# Mutating a nanobody against a HicB-like antitoxin

The target is the HicB-like antitoxin of toxin-antitoxin system domain-containing protein.

Target sequence: MLSIYPAIFYKEDDGRYSVLFPDFDVATCGNDLNDAMNMAVECLALQLVGLKRDGDPFPVSSPVDTVDPVAYAEELGAGKPSDYFVNLISVDADEYAKLHFNKSVRKNLTIPVWLNEKALAQGINFSQVLQEALLERLGG

Starting nanobody (the binder), numbered sequentially rather than by an antibody scheme: QLQLVESGGGLVQAGGSMRLSCAASRNVLNFAVGWHRQAPGKQRELVAKIFVFFTYYADSVKGRFTISRDNTKNTVYLQMNSLKVEDTAVYYCAASRFRSSSDYWGQGTQVTVSS

Co-folded model of the target and the binder:
């Protein structure tokens, strides 16, 4: 089932875009418009997958005509933006996760012996902990 | 919980340059990260801020200071050029999420500009 949320795209002087979702208070970015659109879809999918995993409700989607990019940027202390637009971003988060998040790669890593021994004694799943830590660091 | 650690401060002669670093304990792309400074006897003031690619500069530093970020290191930088004695202050890194009432602050780093 598609989820639809407004995103504010702010174009930077160098052609990059900042993309903000007011209903989630999250941001992503892109090197050009196509990249920014891809990152917006991924960002929305990540937010929704995270909420679903945590058992949290999805926020109510703001009507696009209630989103004010100038006021939003000024609240952030970013000054008055000169080049922006609002676009609706849609994603089926379950289908997106199926296609993009379920592939796995192998990584060879080295950690201190003492840390390895403590983790094994506690039955820690190294892959799961690594994935959770990476998601947190990436803003997910 | 977000922790911020500033580094790079010290003594520099007027006209010189210095780069401050603010290392975050996690990704701060969804935060507005700024540098504030407080000179002796003055109130703390915002110097520069970055949110995603948006940047803001106080008029007193515009054209001389540049804020930037390296998301692979979770670090925000303040490049300070053409330094003046009046730039002498303790510089603080601060981060806030949009619409959050909570701010996160580092402990500060001293910048001293000698004539």
């Amino acid at each position: 089932m598609l989820s639809i949320y407004p995103a504010i795209f702010y174009k930077e002087d160098d052609g990059r875009y900042s993309v903000l979702f007011p209903d989630f208070d999250v941001a992503t970015c892109g090197n050009d418009l196509n990249d920014a659109m891809n990152m917006a879809v991924e960002c929305l999918a990540l937010q929704l997958v995270g909420l679903k995993r945590d058992g949290d409700p999805f926020p109510v989607s703001s009507p696009v005509d209630t989103v004010d990019p100038v006021a939003y940027a000024e609240e952030l202390g970013a000054g008055k933006p000169s080049d922006y637009f609002v676009n609706l971003i849609s994603v089926d988060a379950d289908e997106y996760a199926k296609l993009h998040f379920n592939k796995s790669v192998r990584k060879n890593l080295t950690i201190p012996v003492w840390l390895n021994e403590k983790a094994l004694a506690q039955g820690i799943n190294f892959s799961q902990v690594l994935q959770e830590a990476l998601l947190e660091r990436l803003g997910g | 919980q977000l922790q911020l650690v500033e580094s790079g401060g010290g003594l520099v002669q007027a006209g010189g340059s210095m780069r401050l670093s603010c290392a975050a304990s996690r990704n701060v792309l969804n935060f507005a990260v700024g540098w504030h400074r407080q000179a002796p006897g003055k109130q703390r003031e915002l110097v520069a801020k970055i949110f995603v690619f948006f940047t803001y500069y106080a008029d007193s530093v515009k054209g001389r200071f540049t804020i930037s970020r390296d998301n692979t290191k979770n670090t925000v930088y303040l490049q300070m050029n053409s330094l003046k004695v009046e730039d002498t202050a303790v510089y603080y890194c601060a981060a806030s999420r949009f619409r959050s009432s909570s701010d996160y602050w580092g402990q500060g780093t001293q910048v001293t500009v000698s004539s």

Every structure described here, and every gain, loss or lack of change in binding, is a computational estimate rather than a measurement.

Mutant 1. Lys49→Ile, in the binder's CDR2, moves predicted binding downward. Lys49 only grazes the target's Leu76 and Gly77, and with isoleucine the binder cannot be placed reliably on the target. Exchanging a long, charged side chain for a branched hydrophobic one may disturb the loop, but such light contacts do not explain the loss. The starting sequence remains the working design.

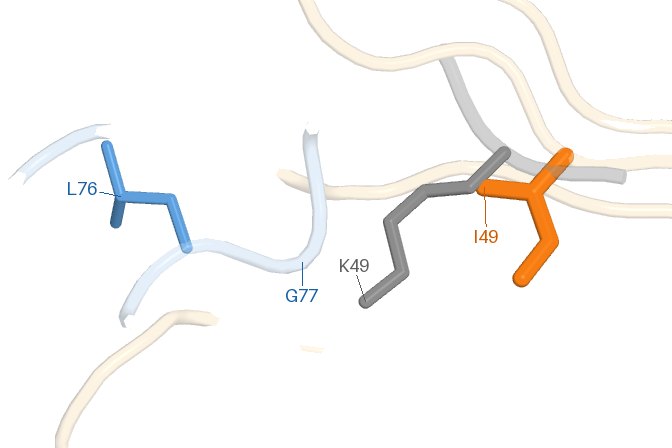
Lys49→Ile beside target Leu76 and Gly77, with the old side chain gray, the new one orange and target residues blue. These views use one predicted model apiece and draw its polar contacts as dashes; the text counts only contacts that most of the models share.

Mutant 2. In this binder, Asn27→Trp in CDR1 reduces predicted binding. Asn27 rests against the target's Leu138 and forms a backbone-to-backbone hydrogen bond with its Arg137. The mutant has no dependable binding pose. Tryptophan could in principle make the same backbone bond, so its bulk may be what keeps the loop from settling here. Asn27 stays.

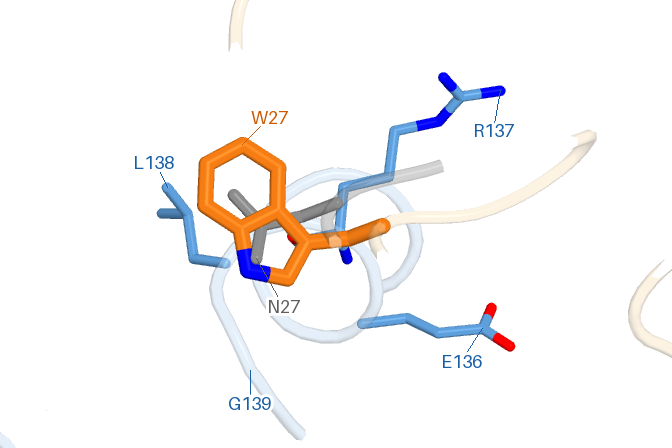
Asn27→Trp with target Glu136, Arg137, Leu138 and Gly139.

Mutant 3. Should Phe51→Tyr and Phe53→Glu be adopted in CDR2, the target is expected to be held more weakly. Phe51 lies against target Leu20 and Leu76. Phe53 meets target Glu12, Arg16, Tyr17 and Cys29, while its backbone hydrogen-bonds to target Ser18. The mutant's placement is uncertain. A hydroxyl among leucines could be costly, as could a negative charge near the target's Glu12, and the pair cannot separate these explanations. Neither mutation is kept.

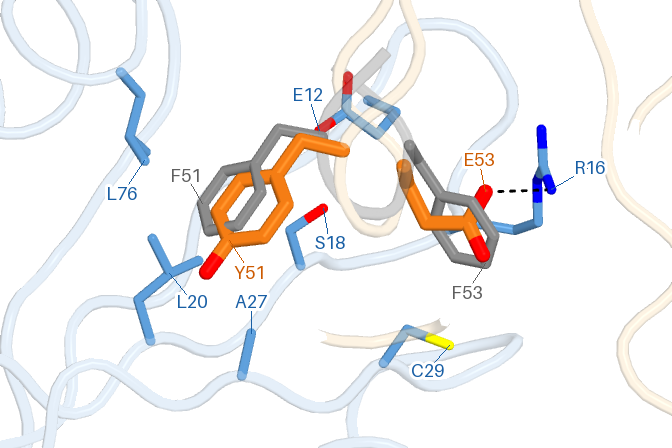
Phe51→Tyr and Phe53→Glu among target Glu12, Arg16, Ser18, Leu20, Cys29 and Leu76.

Mutant 4. Predicted binding after Val52→Ala in CDR2 and Phe98→Val in CDR3 is far stronger. Ala52 touches target Ser18, as valine did. Val98 retains phenylalanine's contacts with target Asp25 and Leu76, adds Leu20 and Val26, and bonds backbone to backbone with Asp25. Smaller side chains may let the main chains approach more closely, though neither mutation can be credited alone.

The neighbors adjust too. Binder Asn30 gains a main-chain hydrogen bond with target Ala27, binder Arg97 bonds to the backbone of target Phe24, and binder Phe54 reaches target Ser18. Binder Asn27 loses its bond to target Arg137, and Asn30 its contact with target Val26. This mutant becomes the working design.

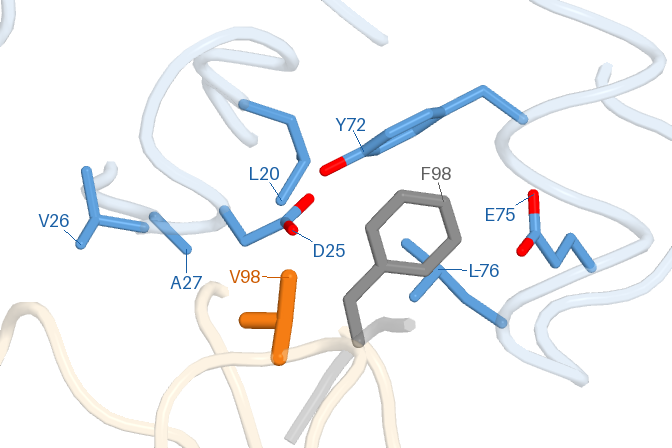
Phe98→Val with target Leu20, Asp25, Val26, Tyr72 and Leu76.

Mutant 5. Where Val28→Thr is made in CDR1, predicted affinity is roughly preserved. Neither side chain makes lasting contact with the target. Threonine is close to valine in shape, and its hydroxyl apparently finds no target partner here. The working design keeps valine.

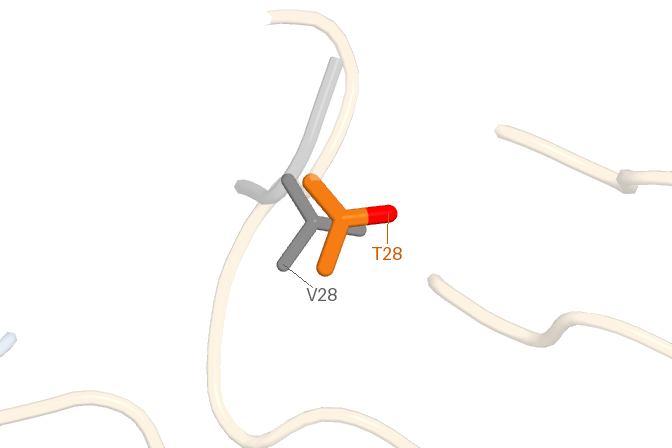
Val28→Thr, with no target residue near enough to be drawn.

Mutant 6. With Ala52→Ile in CDR2 and Arg99→Gln in CDR3, the binder is predicted to be far weaker than the working design. Ala52 sits against target Ser18. Arg99 forms salt bridges with target Asp25 and Glu75, hydrogen-bonds to the backbone of target Pro22, and lies along the target's Tyr72 and Leu76. No reliable pose emerges for the mutant. Neutral glutamine cannot form salt bridges, and isoleucine may crowd the target's strand, so either could be responsible. Both are dropped.

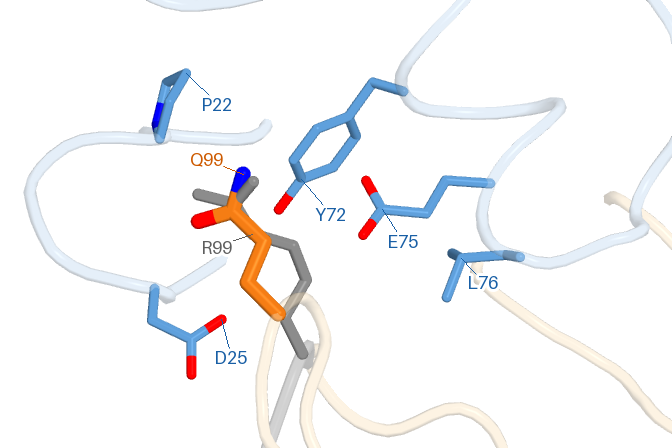
Arg99→Gln with target Pro22, Asp25, Tyr72, Glu75 and Leu76.

Mutant 7. Asn30→Val in CDR1 together with Arg99→Pro sends predicted binding sharply downward. In the working design, Asn30 hydrogen-bonds to the backbone of target Ala27 and touches target Cys43, while Arg99 pairs with target Asp25 and Glu75. The mutant's contacts cannot be assigned with confidence. Valine has no polar side-chain group, and proline removes the charge while constraining the backbone, which makes both plausible causes. Neither goes forward.

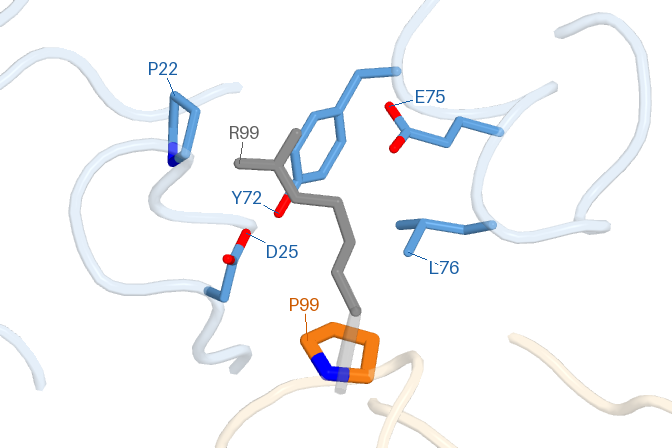
Arg99→Pro laid onto the earlier design's pose, near target Pro22, Asp25, Tyr72 and Glu75.

Mutant 8. In this binder, Phe53→Leu in CDR2 boosts predicted binding. Leucine keeps the same target neighbors, Glu12, Arg16, Tyr17 and Cys29, along with the backbone hydrogen bond to target Ser18. Nearby, binder Phe51 loses contact with target Leu20. The contacts alone do not account for the gain, though a smaller hydrophobic side chain may fit this surface more comfortably. Because the mutation stands alone, the credit is its own, and Leu53 joins the working design.

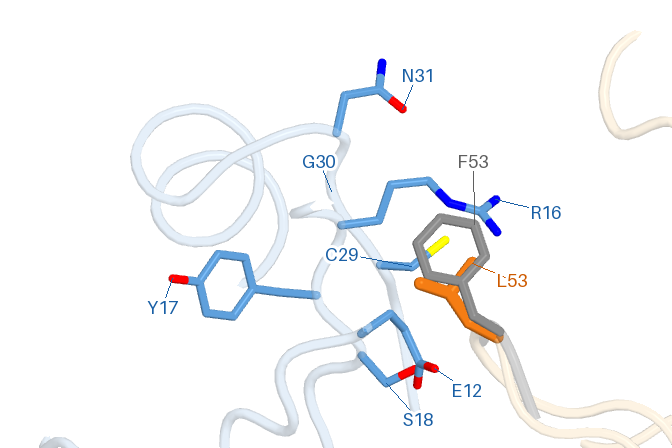
Phe53→Leu with target Glu12, Arg16, Tyr17, Ser18 and Cys29.

Mutant 9. Should Leu53→Tyr and Phe54→His be adopted in CDR2, the target is expected to be held much more weakly. Tyr53 reproduces leucine's contacts. Phe54 lies against target Tyr10, Ser18 and Ala78, whereas His54 keeps only Ala78 of these and gains a hydrogen bond to target Glu12. A new hydrogen bond is thus no guarantee of improvement. The cost may come from returning a large ring to position 53, making position 54 polar, or both. The working design is unchanged.

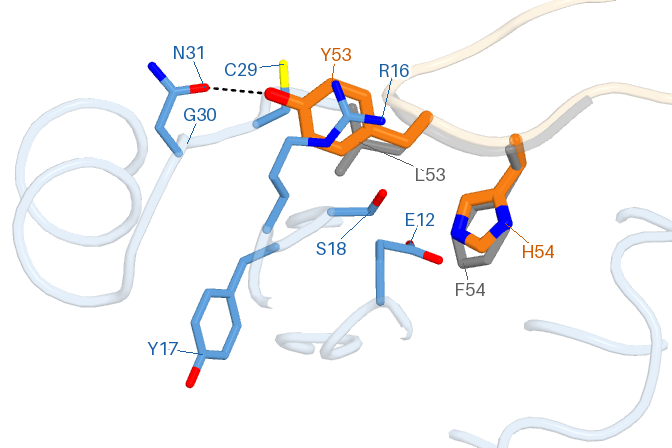
Leu53→Tyr and Phe54→His with target Glu12, Arg16, Tyr17, Ser18 and Cys29.

Mutant 10. Computed binding after Asn27→Trp in CDR1 and Ala52→Tyr in CDR2 is far weaker. In the current working design, Asn27 again bonds to the backbone of target Arg137 and touches target Leu138, and Ala52 meets target Ser18. The mutant finds no convincing placement. Trp27 was already unfavorable by itself in mutant 2. Tyrosine may add a clash where alanine fits, but its share is unknown. Both are discarded.

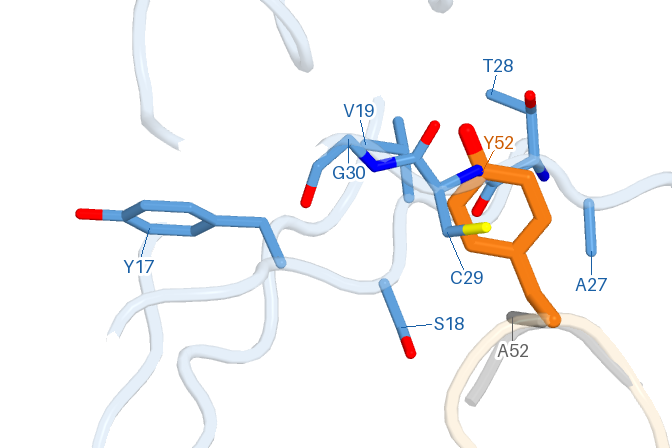
Ala52→Tyr laid onto the earlier design's pose, near target Tyr17, Ser18, Ala27 and Cys29.

Mutant 11. Where Leu53→Met and Arg99→His are made, modelled affinity falls steeply. Leu53 occupies the patch around target Tyr17 and Cys29, and Arg99 reaches the target's acidic Asp25 and Glu75. The new pose is too uncertain to interpret. Methionine remains hydrophobic, whereas histidine is shorter than arginine and mostly uncharged, so lost salt bridges seem the likelier cause, although the pair does not prove it. Leu53 and Arg99 stay.

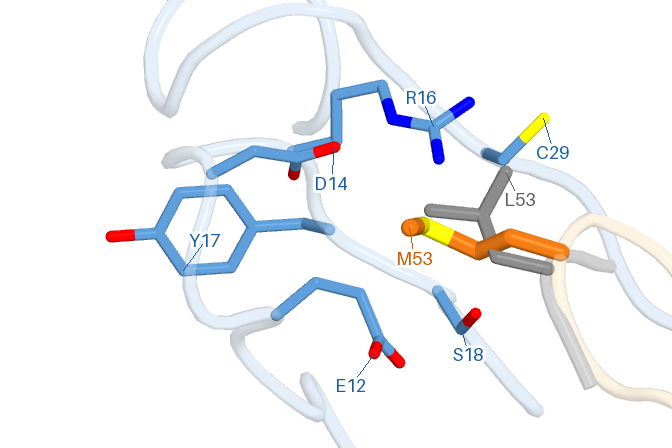
Leu53→Met laid onto the earlier design's pose, near target Glu12, Arg16, Tyr17 and Cys29.

Mutant 12. With Leu29→Ile in CDR1, the binder is predicted to be comparable to the working design. Both isomers just brush the target's Ala27, Thr28, Cys29 and Met39. Moving the branch point of a side chain probably matters little when the contact is this loose. Leucine is retained.

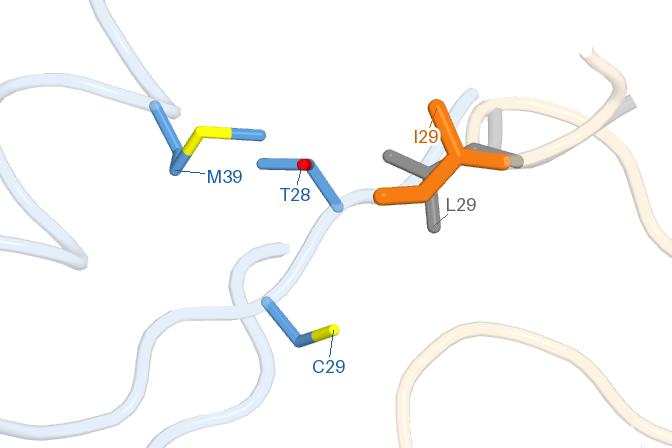
Leu29→Ile with target Thr28, Cys29 and Met39.

Mutant 13. Asn30→His in CDR1 together with Phe51→Val in CDR2 moves predicted binding upward. His30 preserves the hydrogen bonding to the backbone of target Ala27 and picks up target Cys43, a helix contact that asparagine also made in an earlier working design. Phe51 leans on target Leu76, while Val51 only skims target Leu20, Ala27 and Leu76.

Elsewhere, binder Leu29, Phe54 and Val98 gain contacts with target Thr28, Leu76 and Val26, respectively, and binder Arg99 loses its contact with Leu76. Removing the ring at position 51 may let the loops resettle, but the gain belongs to the pair. Both mutations enter the working design.

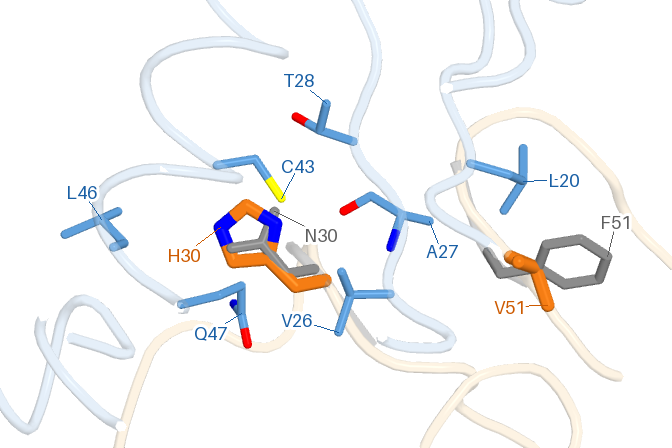
Asn30→His and Phe51→Val with target Leu20, Val26, Ala27, Thr28 and Cys43.

Mutant 14. In this binder, Phe54→Leu and Tyr56→Ala in CDR2 do not appreciably alter predicted binding. Phe54 contacts target Tyr10, Ser18, Leu76 and Ala78, of which leucine keeps only Tyr10. Ala56 settles against target Gly77, which tyrosine merely grazed. The changes could offset each other, or each could simply matter little. Neither is carried forward.

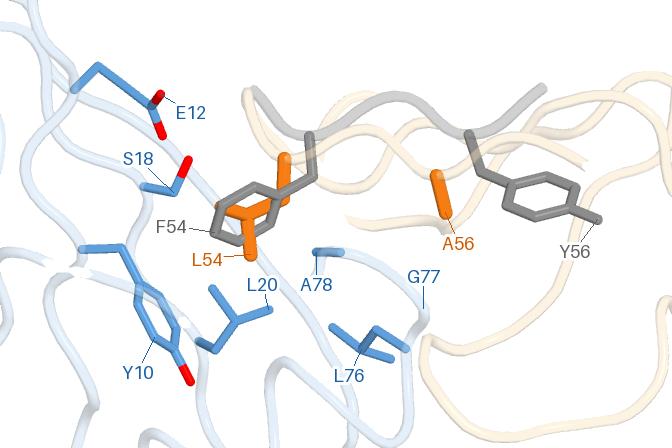
Phe54→Leu and Tyr56→Ala with target Tyr10, Ser18, Leu76, Gly77 and Ala78.

Mutant 15. Should Tyr56→Ala in CDR2 and Ser101→Pro in CDR3 be adopted, the target is expected to be held about as tightly. Position 56 has only glancing contact with target Gly77 before and after, and position 101 has no consistent target partner as either residue. Both appear peripheral, which would explain why such large chemical changes are tolerated. The working design stays as it is.

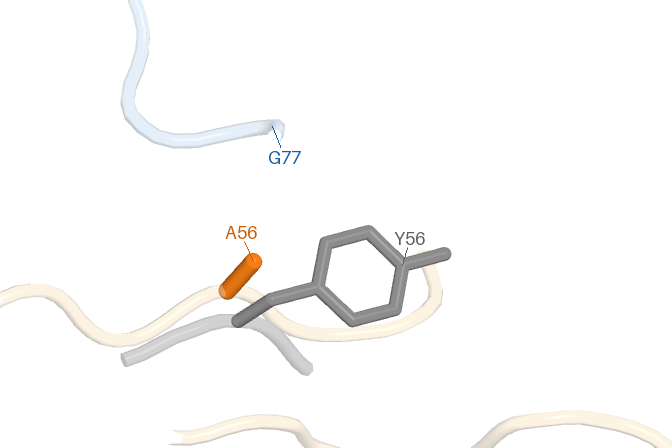
Tyr56→Ala beside target Gly77.

Mutant 16. Predicted binding after Leu29→Ile, now on the background containing His30 and Val51, is about the same. Leucine rests on target Thr28, and isoleucine rests on the adjacent Cys29 instead. Trading one strand contact for its neighbor appears to be an even exchange, in keeping with mutant 12. Leu29 remains.

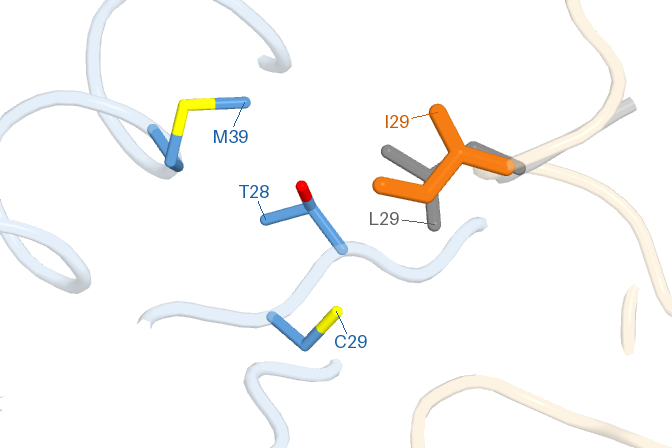
Leu29→Ile beside target Thr28, Cys29 and Met39.

Mutant 17. Where Phe54→Leu is made alone, computed affinity is essentially preserved. Leucine again keeps target Tyr10 and gives up Ser18, Leu76 and Ala78. Meanwhile, binder Tyr56 closes onto target Gly77, and binder Asn27 gains a hydrogen bond to the backbone of target Leu138. Together with mutant 14, this suggests that a hydrophobic side chain at position 54 can serve without being aromatic. Phe54 is kept.

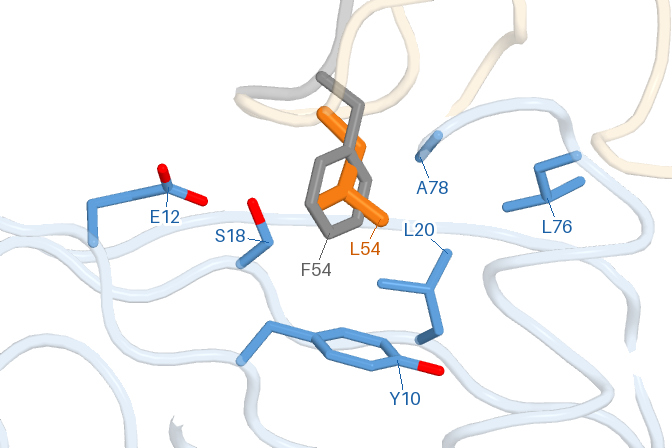
Phe54→Leu with target Tyr10, Ser18, Leu20, Leu76 and Ala78.

Mutant 18. With Leu53→Asp and Arg99→Tyr, the binder is predicted to be much weaker than the working design. Leu53 sits among target Glu12, Arg16, Tyr17 and Cys29, and Arg99 bridges target Asp25 and Glu75. The mutant yields no trustworthy pose. Aspartate puts a charge where a hydrophobic side chain served well, and tyrosine cannot supply arginine's positive charge, so both may contribute. Neither is adopted.

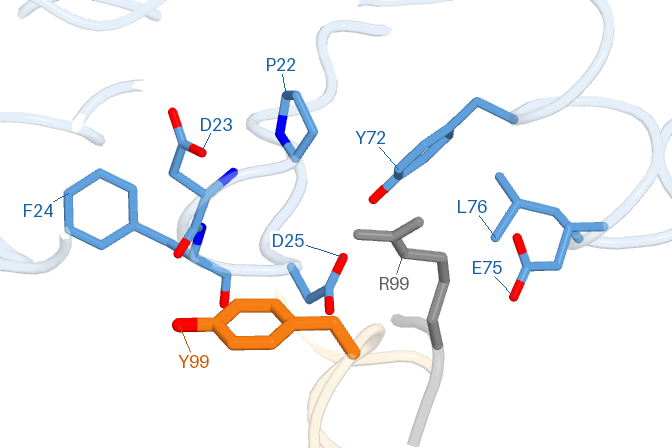
Arg99→Tyr laid onto the earlier design's pose, near target Pro22, Asp25, Tyr72 and Glu75.

The best design overall carries Asn30→His, Phe51→Val, Val52→Ala, Phe53→Leu and Phe98→Val. It is predicted to bind far better than the starting nanobody, and its interface is modelled with confidence.

Final sequence: QLQLVESGGGLVQAGGSMRLSCAASRNVLHFAVGWHRQAPGKQRELVAKIVALFTYYADSVKGRFTISRDNTKNTVYLQMNSLKVEDTAVYYCAASRVRSSSDYWGQGTQVTVSS

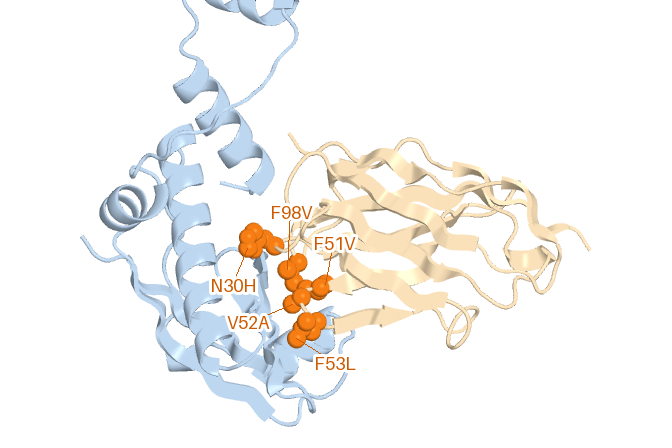
The whole final complex, with the target pale blue, the binder pale orange and side chains that differ from the start as orange spheres.

Against this target, the predictions favor a binder that hydrogen-bonds to the target's backbone between Pro22 and Ala27, using binder positions 30, 97, 98 and 99. At position 30, histidine or asparagine engages target Ala27, and Arg97 engages target Phe24. A compact valine at 98 pairs with the backbone of target Asp25 while touching the target's hydrophobic Leu20, Val26 and Leu76. Position 99 appears to need a long, positive side chain for target Asp25 and Glu75. Every mutant lacking Arg99 fares far worse, although each also carries a second mutation.

In CDR2, the predictions favor modest hydrophobic side chains. The clearest case is leucine over phenylalanine at 53, against the patch around target Tyr17 and Cys29. Valine at 51 and alanine at 52 fit the same theme, though each is supported only as part of a pair. At 54, either phenylalanine or leucine can cover target Tyr10. Binder positions 28, 29, 56 and 101 tolerate the mutations tried without gaining from them.

The predictions argue directly against tryptophan at binder position 27 and isoleucine at 49. With the caution that paired mutations require, they also favor avoiding bulk at 52, acidic residues at 53, polar rings at 51, 53 and 54, and any loss of the positive charge at 99.